The target is a CARD domain-containing protein from Theria.

Target sequence: MADNILRAKRKQFINSVGEGTINGLLDELLEKKVLNQEEMERIKLVNDTVMDKARDLCDSVTRKGPQASQILLTYICNEDVYLAGVLQLS

Starting nanobody, numbered sequentially along its chain: EVQLLESGGGEVQPGGSLRLSCAASGFTFSDYAMHWYRQAPGKQREWVSTITRSGSTRYASSVKGRFTISRDNAKNTLYLQMSSLRAEDTAVYYCAKFNMGLIGSSNNKYWGQGTLVTVKP

Predicted starting complex, target first:
Amino acid sequence: MADNILRAKRKQFINSVGEGTINGLLDELLEKKVLNQEEMERIKLVNDTVMDKARDLCDSVTRKGPQASQILLTYICNEDVYLAGVLQLS
Amino acid sequence: EVQLLESGGGEVQPGGSLRLSCAASGFTFSDYAMHWYRQAPGKQREWVSTITRSGSTRYASSVKGRFTISRDNAKNTLYLQMSSLRAEDTAVYYCAKFNMGLIGSSNNKYWGQGTLVTVKP
Repeated sequence: MADNILRAKRKQFINSVGEGTINGLLDELLEKKVLNQEEMERIKLVNDTVMDKARDLCDSVTRKGPQASQILLTYICNEDVYLAGVLQLS
Repeated sequence: EVQLLESGGGEVQPGGSLRLSCAASGFTFSDYAMHWYRQAPGKQREWVSTITRSGSTRYASSVKGRFTISRDNAKNTLYLQMSSLRAEDTAVYYCAKFNMGLIGSSNNKYWGQGTLVTVKP
């Protein structure tokens, strides 16, 4: 399931994602109600580095289960085709 | 229900140009990245180019600077403008859409029937 895929790709996601994709993901996940405003603000404001934001985002979405994880992976496949390639999603 | 119909292939001399089209139906075209692949005789299908839903583009190194991918969301149509064609570009060209239900799996794409491009030696 998608949460298992995201869990397996955790290291590569954290090491390879850029801040632009993190911001796009936060916007998408808020719109799709995967994250609420408080969670989005915590990920964005409490974490000092891009890698820490990525770790927090990835772990938060993975814990929310397969449907949440599917939304994250779908965004990557359609908007960050470089990262999709790195993660071997396609 | 997903249908991808390529057209515009044909014979061309080296250095020539062709424009391929892919008519898409059965999905919300503007929500998805779209891809071109090609398969030369006796070889595996290889990635050529991708355009994201927002319009960002990527190209295989072998075609960069010679091919241009574009999309017209109003017409549900994907394009590949090919120029400076070479004999090694001879292949069947396929339009592709990723099946989001099969992320991480092999055979995770919908394909068209393909359109043949022949660059005369």

All structures and binding outcomes described here are computed predictions rather than measurements.

With the starting nanobody as the reference, what happens when its CDR3 loop takes the substitution Met100Leu?

Result: Predicted affinity decreases sharply. In the reference, the binder's Met100 lies against Thr74 and Cys77 on a target helix, and its backbone hydrogen-bonds to the target's Gln70. The mutant cannot be placed reliably on the target. Leucine is also hydrophobic, so its branched shape may be what suits this spot poorly. Met100 stays.

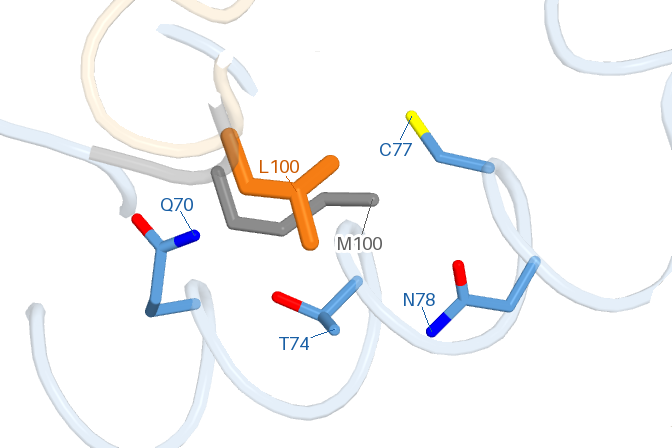
Met100Leu near the target's Gln70, Thr74, Cys77 and Asn78, with the old side chain in gray, the new one in orange and target residues in blue. The close-ups each come from a single predicted structure, whose polar contacts are dashed; the discussion ignores those that don't recur across predictions.

How does the binder fare with Ala33His in CDR1 and Thr50Ile in CDR2 together?

Result: The mutant underperforms badly in silico and is set aside. The binder's Ala33 normally nestles against the target's Asn78 and hydrogen-bonds to it through its own backbone, while Thr50 meets the target's Val81. Both replacements are larger and could crowd these contacts, but no dependable bound model emerges, and neither can be blamed individually.

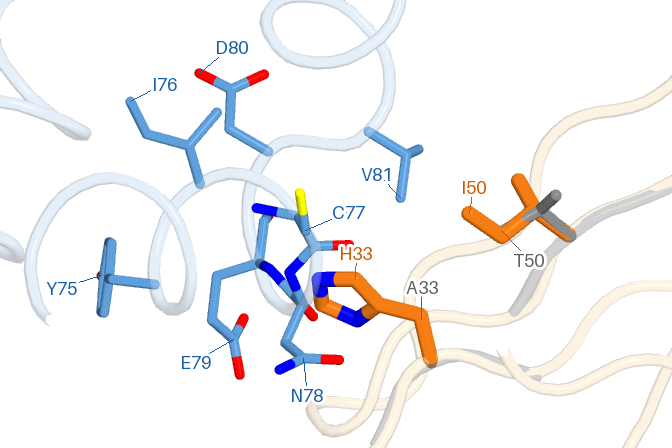
Ala33His and Thr50Ile, overlaid on the reference pose beside target residues Tyr75 through Val81.

What if Asp31Glu in CDR1 is paired with Asn108Leu in CDR3?

Result: This pair is predicted to weaken binding greatly, so the reference stands. The binder's Asp31 only grazes the target's Asn78, whereas its Asn108 hydrogen-bonds to the target backbone at Leu89 and rests on Ser90. A leucine side chain cannot make that bond. This is a plausible cause, although the mutant's placement is uncertain and Glu31 may contribute.

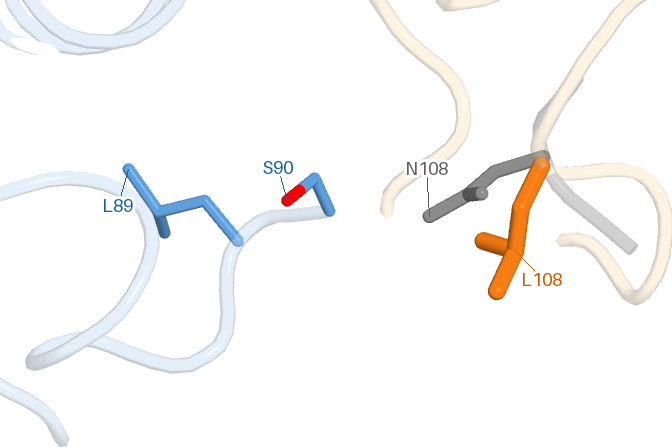
Asn108Leu, overlaid on the reference pose next to the target's Leu89 and Ser90.

What does Met100Pro do in CDR3?

Result: Predicted affinity increases, and this mutant becomes the reference. Pro100 sits against the target's Gln70 and Thr74, giving up methionine's contact with Cys77 and the backbone hydrogen bond to Gln70. Elsewhere, the binder's Tyr32 and Arg53 gain packing against the target's Asn78, and its Phe98 reaches Thr74. In exchange, Arg53 loses a salt bridge to the target's Glu79, and the binder's Ile103 loses contact with Cys77 and Leu89. Proline restricts the backbone as leucine cannot, so it may hold the loop in a shape that suits the helix.

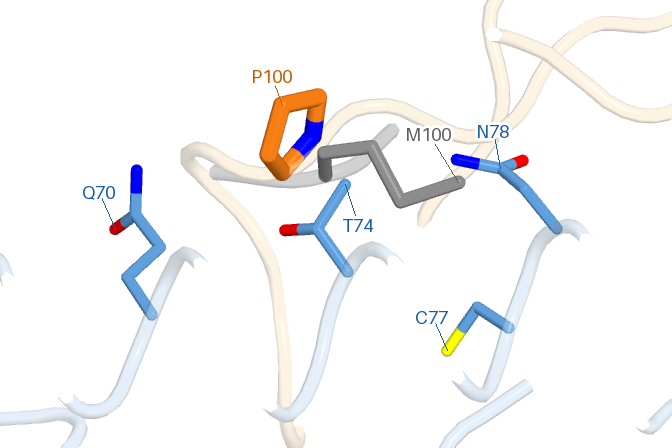
Met100Pro with the target's Gln70, Thr74, Cys77 and Asn78.

Next door in CDR3, what is the effect of Gly101Ala?

Result: Predicted affinity is essentially unchanged, and glycine is kept. The binder's Gly101 has no consistent partner on the target, and alanine merely brushes the target's Gln70. The added methyl group seems to bury too little surface to matter.

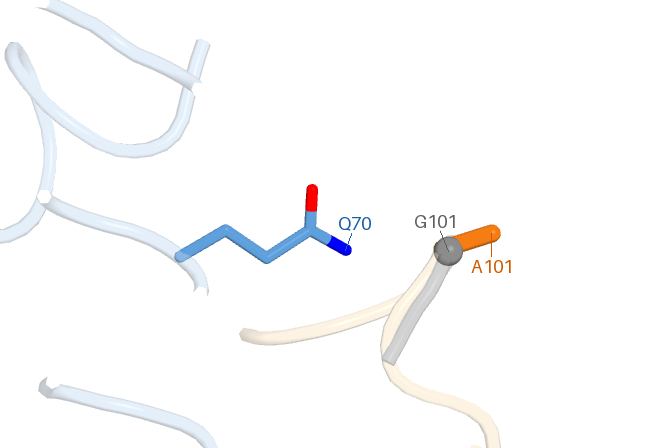
Gly101Ala beside the target's Gln70.

How does Phe98Leu, also in CDR3, compare with the reference?

Result: It outperforms the reference in silico and is carried forward with Pro100. Phe98 touches the target's Thr74 and Cys77, while Leu98 keeps only Cys77. However, the binder's Ile103 now gains contact with the target's Thr74 and Leu89. A smaller hydrophobic side chain at 98 may leave room for the rest of the loop to settle against the target.

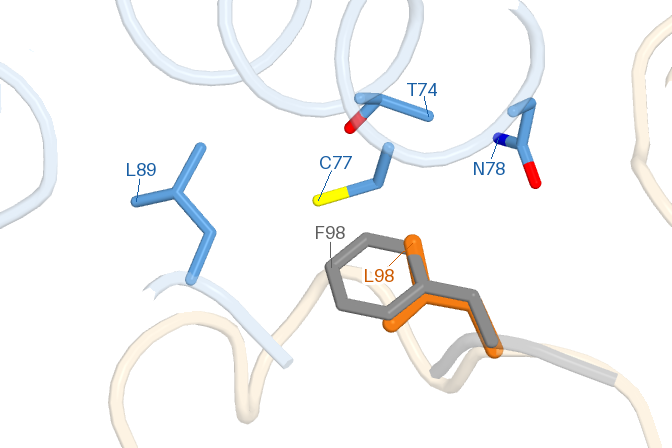
Phe98Leu among the target's Thr74, Cys77, Asn78 and Leu89.

What follows when CDR2 receives both Ser56Lys and Arg58Phe?

Result: The pair is expected to enhance affinity, and both substitutions join the reference. Ser56 has no lasting target contact, whereas Lys56 just reaches the target's Glu79. Phe58 covers the target's Val81, as arginine did. A positive charge near glutamate could help, as could a nonpolar ring against valine, but this mutant does not separate their effects.

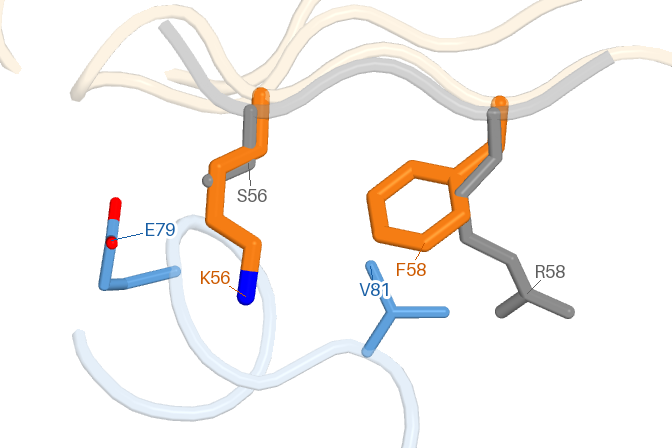
Ser56Lys and Arg58Phe with the target's Glu79 and Val81.

Back in CDR3, how does Gly104Phe turn out?

Result: The mutant is far inferior by the score and is dropped. In the reference, the binder's Gly104 lightly touches the target's Ile5 and Leu89. With phenylalanine, no convincing binding arrangement is found. The ring may lack room, or the loop may need a backbone bend that glycine adopts more easily.

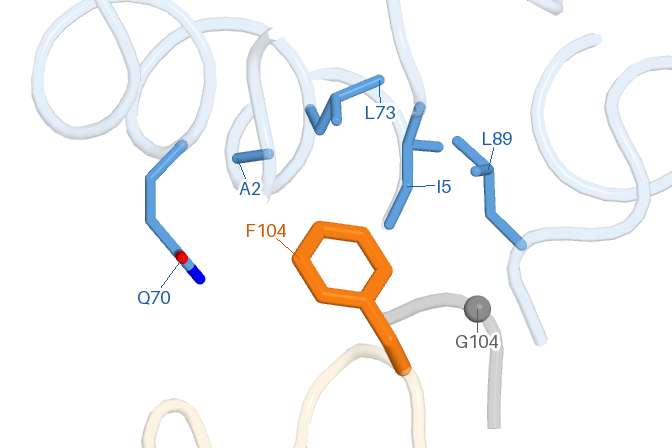
Gly104Phe near the target's Ile5, Gln70, Leu73 and Leu89.

What does Gly101Ala do now that the binder carries Lys56, Phe58 and Leu98?

Result: It again performs about as well as the reference in silico and is not adopted. Glycine and alanine both skim the target's Gln70 here, consistent with a position at the rim of the interface.

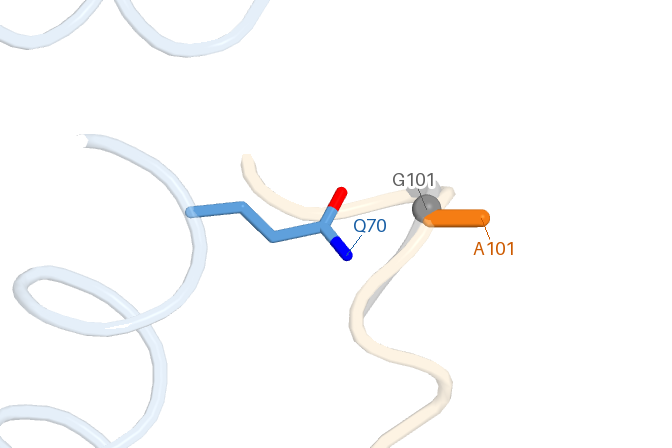
Gly101Ala and the target's Gln70.

In CDR1, what comes of Tyr32Ile?

Result: A large decrease in predicted affinity follows, so tyrosine remains. The binder's Tyr32 lies across the target's Thr74 and Asn78, but isoleucine manages only a glancing contact with Asn78. The binder's Ile103 also loses its contact with the target's Cys77. A short, branched side chain apparently cannot span the stretch of helix that the ring covers.

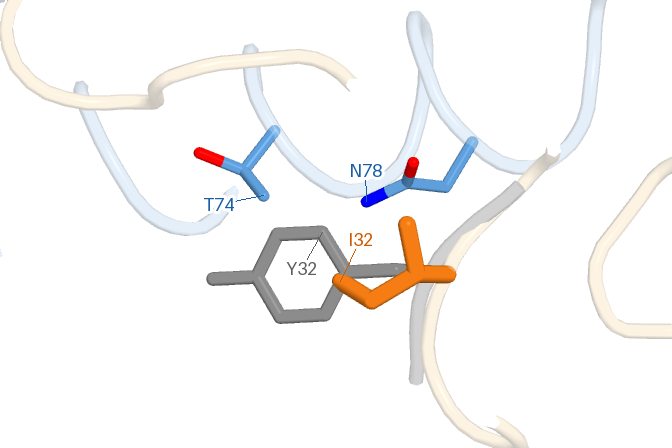
Tyr32Ile beside the target's Thr74 and Asn78.

How does the binder respond to Leu98Ile and Gly104Pro together in CDR3?

Result: They are expected to reduce affinity severely, and neither is kept. In the current reference, the binder's Leu98 contacts the target's Thr74 and Cys77, and its Gly104 sits at the edge of Ile5 and Leu89. The mutant has no trustworthy bound structure. Isoleucine moves a branch closer to the backbone, and proline removes glycine's flexibility. A need for glycine would agree with Gly104Phe, but either substitution could be responsible.

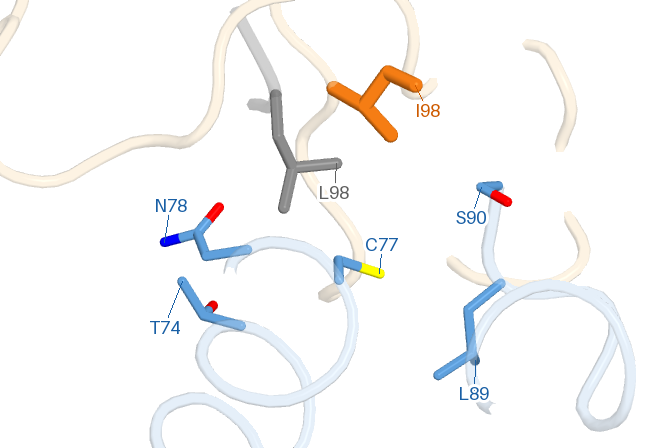
Leu98Ile with the target's Thr74, Cys77, Asn78, Leu89 and Ser90.

What about Tyr32Phe, which removes a hydroxyl group from CDR1?

Result: Predicted affinity holds steady, and the reference retains Tyr32. Phenylalanine covers the target's Thr74 and Asn78 just as tyrosine does. Set beside Tyr32Ile, this suggests that the aromatic ring does the work and the hydroxyl adds little.

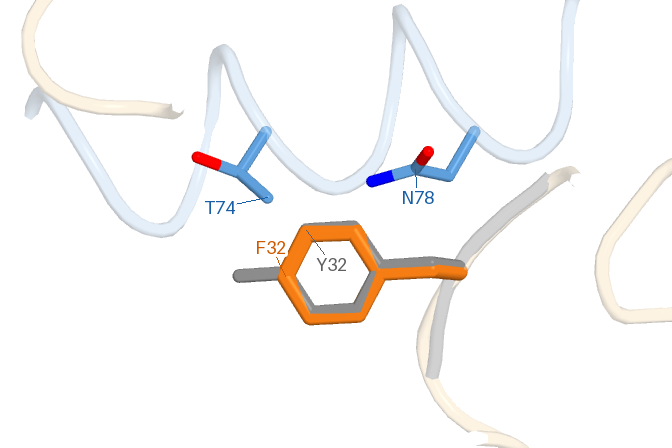
Tyr32Phe beside the target's Thr74 and Asn78.

Where do the neighboring CDR2 substitutions Arg53Tyr and Ser54Arg lead?

Result: The mutant underperforms by a wide margin in silico and is discarded. The binder's Arg53 forms a salt bridge with the target's Glu28, lies along Tyr75, Asn78 and Glu79, and shares a backbone hydrogen bond with Asn78. The binder's Ser54 hydrogen-bonds to Glu79 through both backbone and side chain. Tyrosine cannot supply the salt bridge, and arginine may be too long to stand in for serine. The mutant's binding mode is unresolved, so either or both could matter.

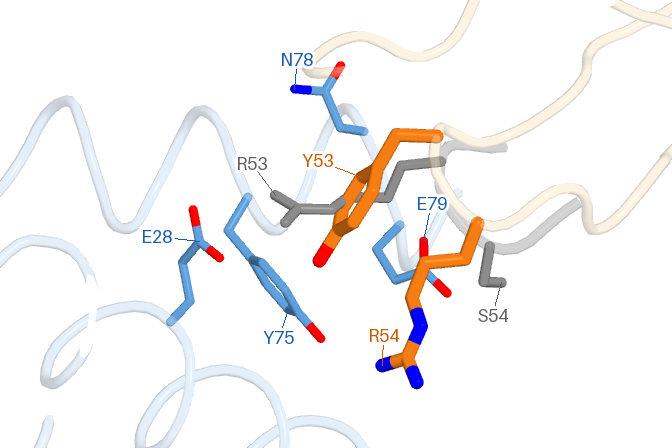
Arg53Tyr and Ser54Arg with the target's Glu28, Tyr75, Asn78 and Glu79.

In the same loop, what is the outcome of Thr52Asn?

Result: It is predicted to weaken binding substantially, and Thr52 stays. Like threonine, Asn52 rests against the target's Glu79, and it even adds a hydrogen bond to that residue's backbone. Yet the binder's Tyr32 loses contact with the target's Thr74, and its Asp31 loses a salt bridge to the target's Lys32, along with a like-charge approach to Glu28. The new bond may come at the cost of shifting CDR1.

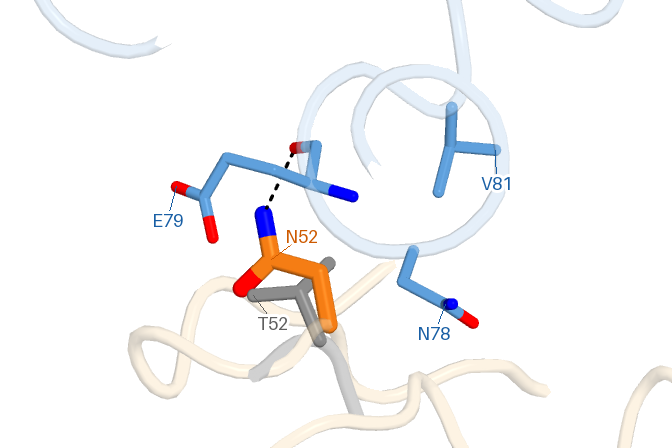
Thr52Asn near the target's Asn78, Glu79 and Val81.

How does Phe58Leu in CDR2 measure up?

Result: The mutant and the reference are about level by the score, so Phe58 is retained. Leucine takes over the ring's contact with the target's Val81, which suggests that this patch does not require an aromatic partner.

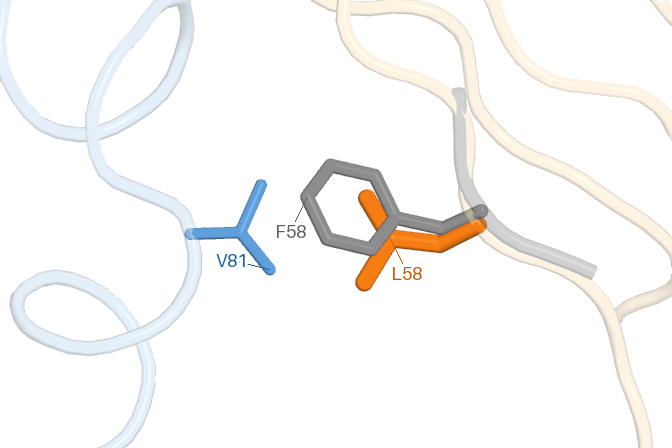
Phe58Leu beside the target's Val81.

What happens when Tyr32Ile in CDR1 is combined with Phe58Met in CDR2?

Result: Predicted affinity decreases steeply, and the pair is rejected. Met58 preserves the contact with the target's Val81, but Ile32 again loses Thr74 and scarcely reaches Asn78. The binder's Leu98 also parts from Thr74, and its Asp31 no longer lies close to the target's Glu28. Since Tyr32Ile alone causes a large predicted loss, it is the likelier cause.

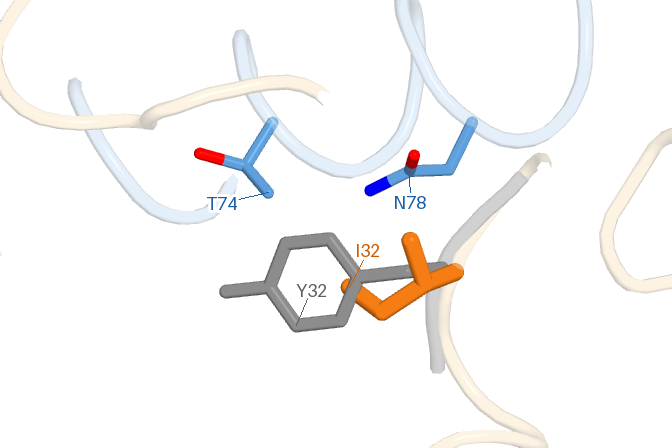
Tyr32Ile with the target's Thr74 and Asn78.

What does the binder make of Phe58His in CDR2?

Result: No appreciable change in affinity is predicted, and the reference stands. Histidine leans on the target's Val81 as phenylalanine does, despite being smaller and more polar. Several kinds of side chain appear able to cover this valine.

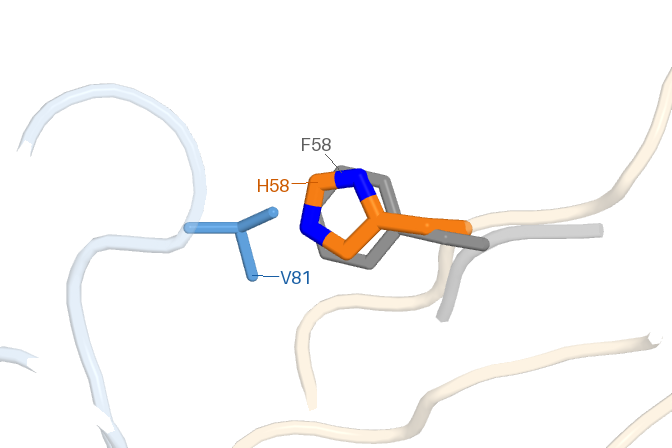
Phe58His next to the target's Val81.

How do Ser54Gly in CDR2 and Leu98Tyr in CDR3 perform together?

Result: The mutant is markedly inferior by the score and is not carried forward. Glycine lacks the hydroxyl with which Ser54 bonds to the target's Glu79. Tyrosine puts a large ring where Leu98 meets the target's Thr74 and Cys77, a position at which leucine already outperforms phenylalanine in silico. Both could hurt, but the complex is too uncertain to show how.

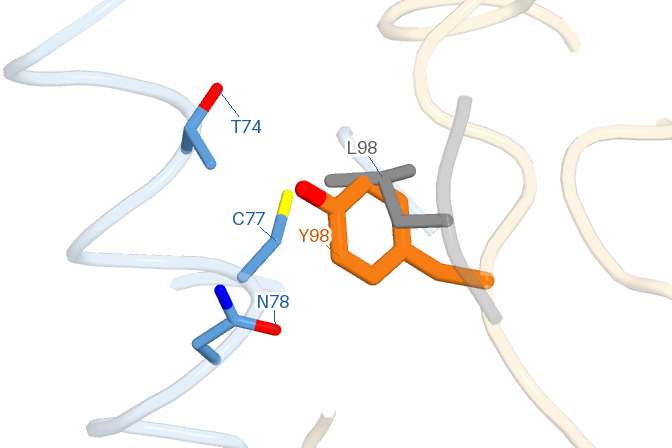
Leu98Tyr near the target's Thr74, Cys77 and Asn78.

The best design of the series carries Ser56Lys, Arg58Phe, Phe98Leu and Met100Pro. It far outperforms the starting nanobody in silico, and its interface is modelled with confidence.

Final sequence: EVQLLESGGGEVQPGGSLRLSCAASGFTFSDYAMHWYRQAPGKQREWVSTITRSGKTFYASSVKGRFTISRDNAKNTLYLQMSSLRAEDTAVYYCAKLNPGLIGSSNNKYWGQGTLVTVKP

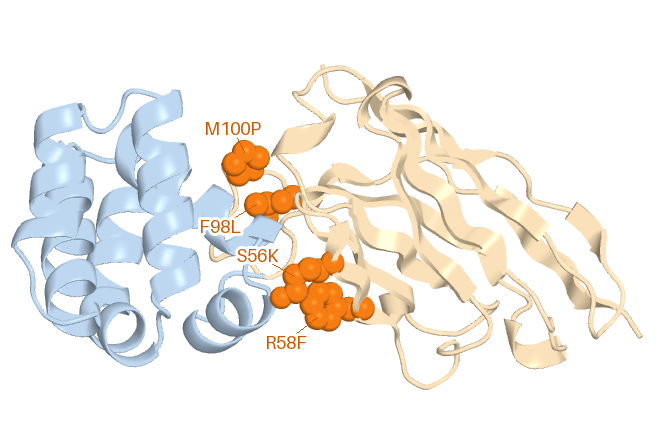
The whole final complex, with the target in pale blue, the binder in pale orange and the side chains that differ from the start as orange spheres.

Against this target, the predictions favor a binder that covers the helical surface from Gln70 to Val81 and reaches the loop at Leu89. In CDR3, they favor compact nonpolar side chains: Pro100 against the target's Gln70 and Thr74, Leu98 against Thr74 and Cys77, and Ile103 among Leu73, Thr74, Cys77 and Leu89. Glycine is the safest choice at binder position 104, while 101 accepts glycine or alanine. The binder's Asn108 adds a hydrogen bond to the target backbone at Leu89.

In CDR1, the preferred pattern is an aromatic ring at 32 over the target's Thr74 and Asn78, with a small Ala33 beside it and Asp31 near the target's Lys32. In CDR2, it is Thr52, a positive Arg53 and a small, hydrogen-bonding Ser54 facing the target's acidic Glu28 and Glu79. Phenylalanine, leucine and histidine at binder position 58 serve about equally over the target's Val81, each in the presence of Lys56. The evidence for binder positions 31, 33, 53, 54, 56 and 108 comes from modelled contacts and paired substitutions, and that for 103 from contacts alone, so those preferences are less certain.

The predictions argue most directly against isoleucine at 32, asparagine at 52, leucine at 100 and phenylalanine at 98 or 104. They also favor judging a substitution by the whole interface, since a contact gained at one position can come with losses at others.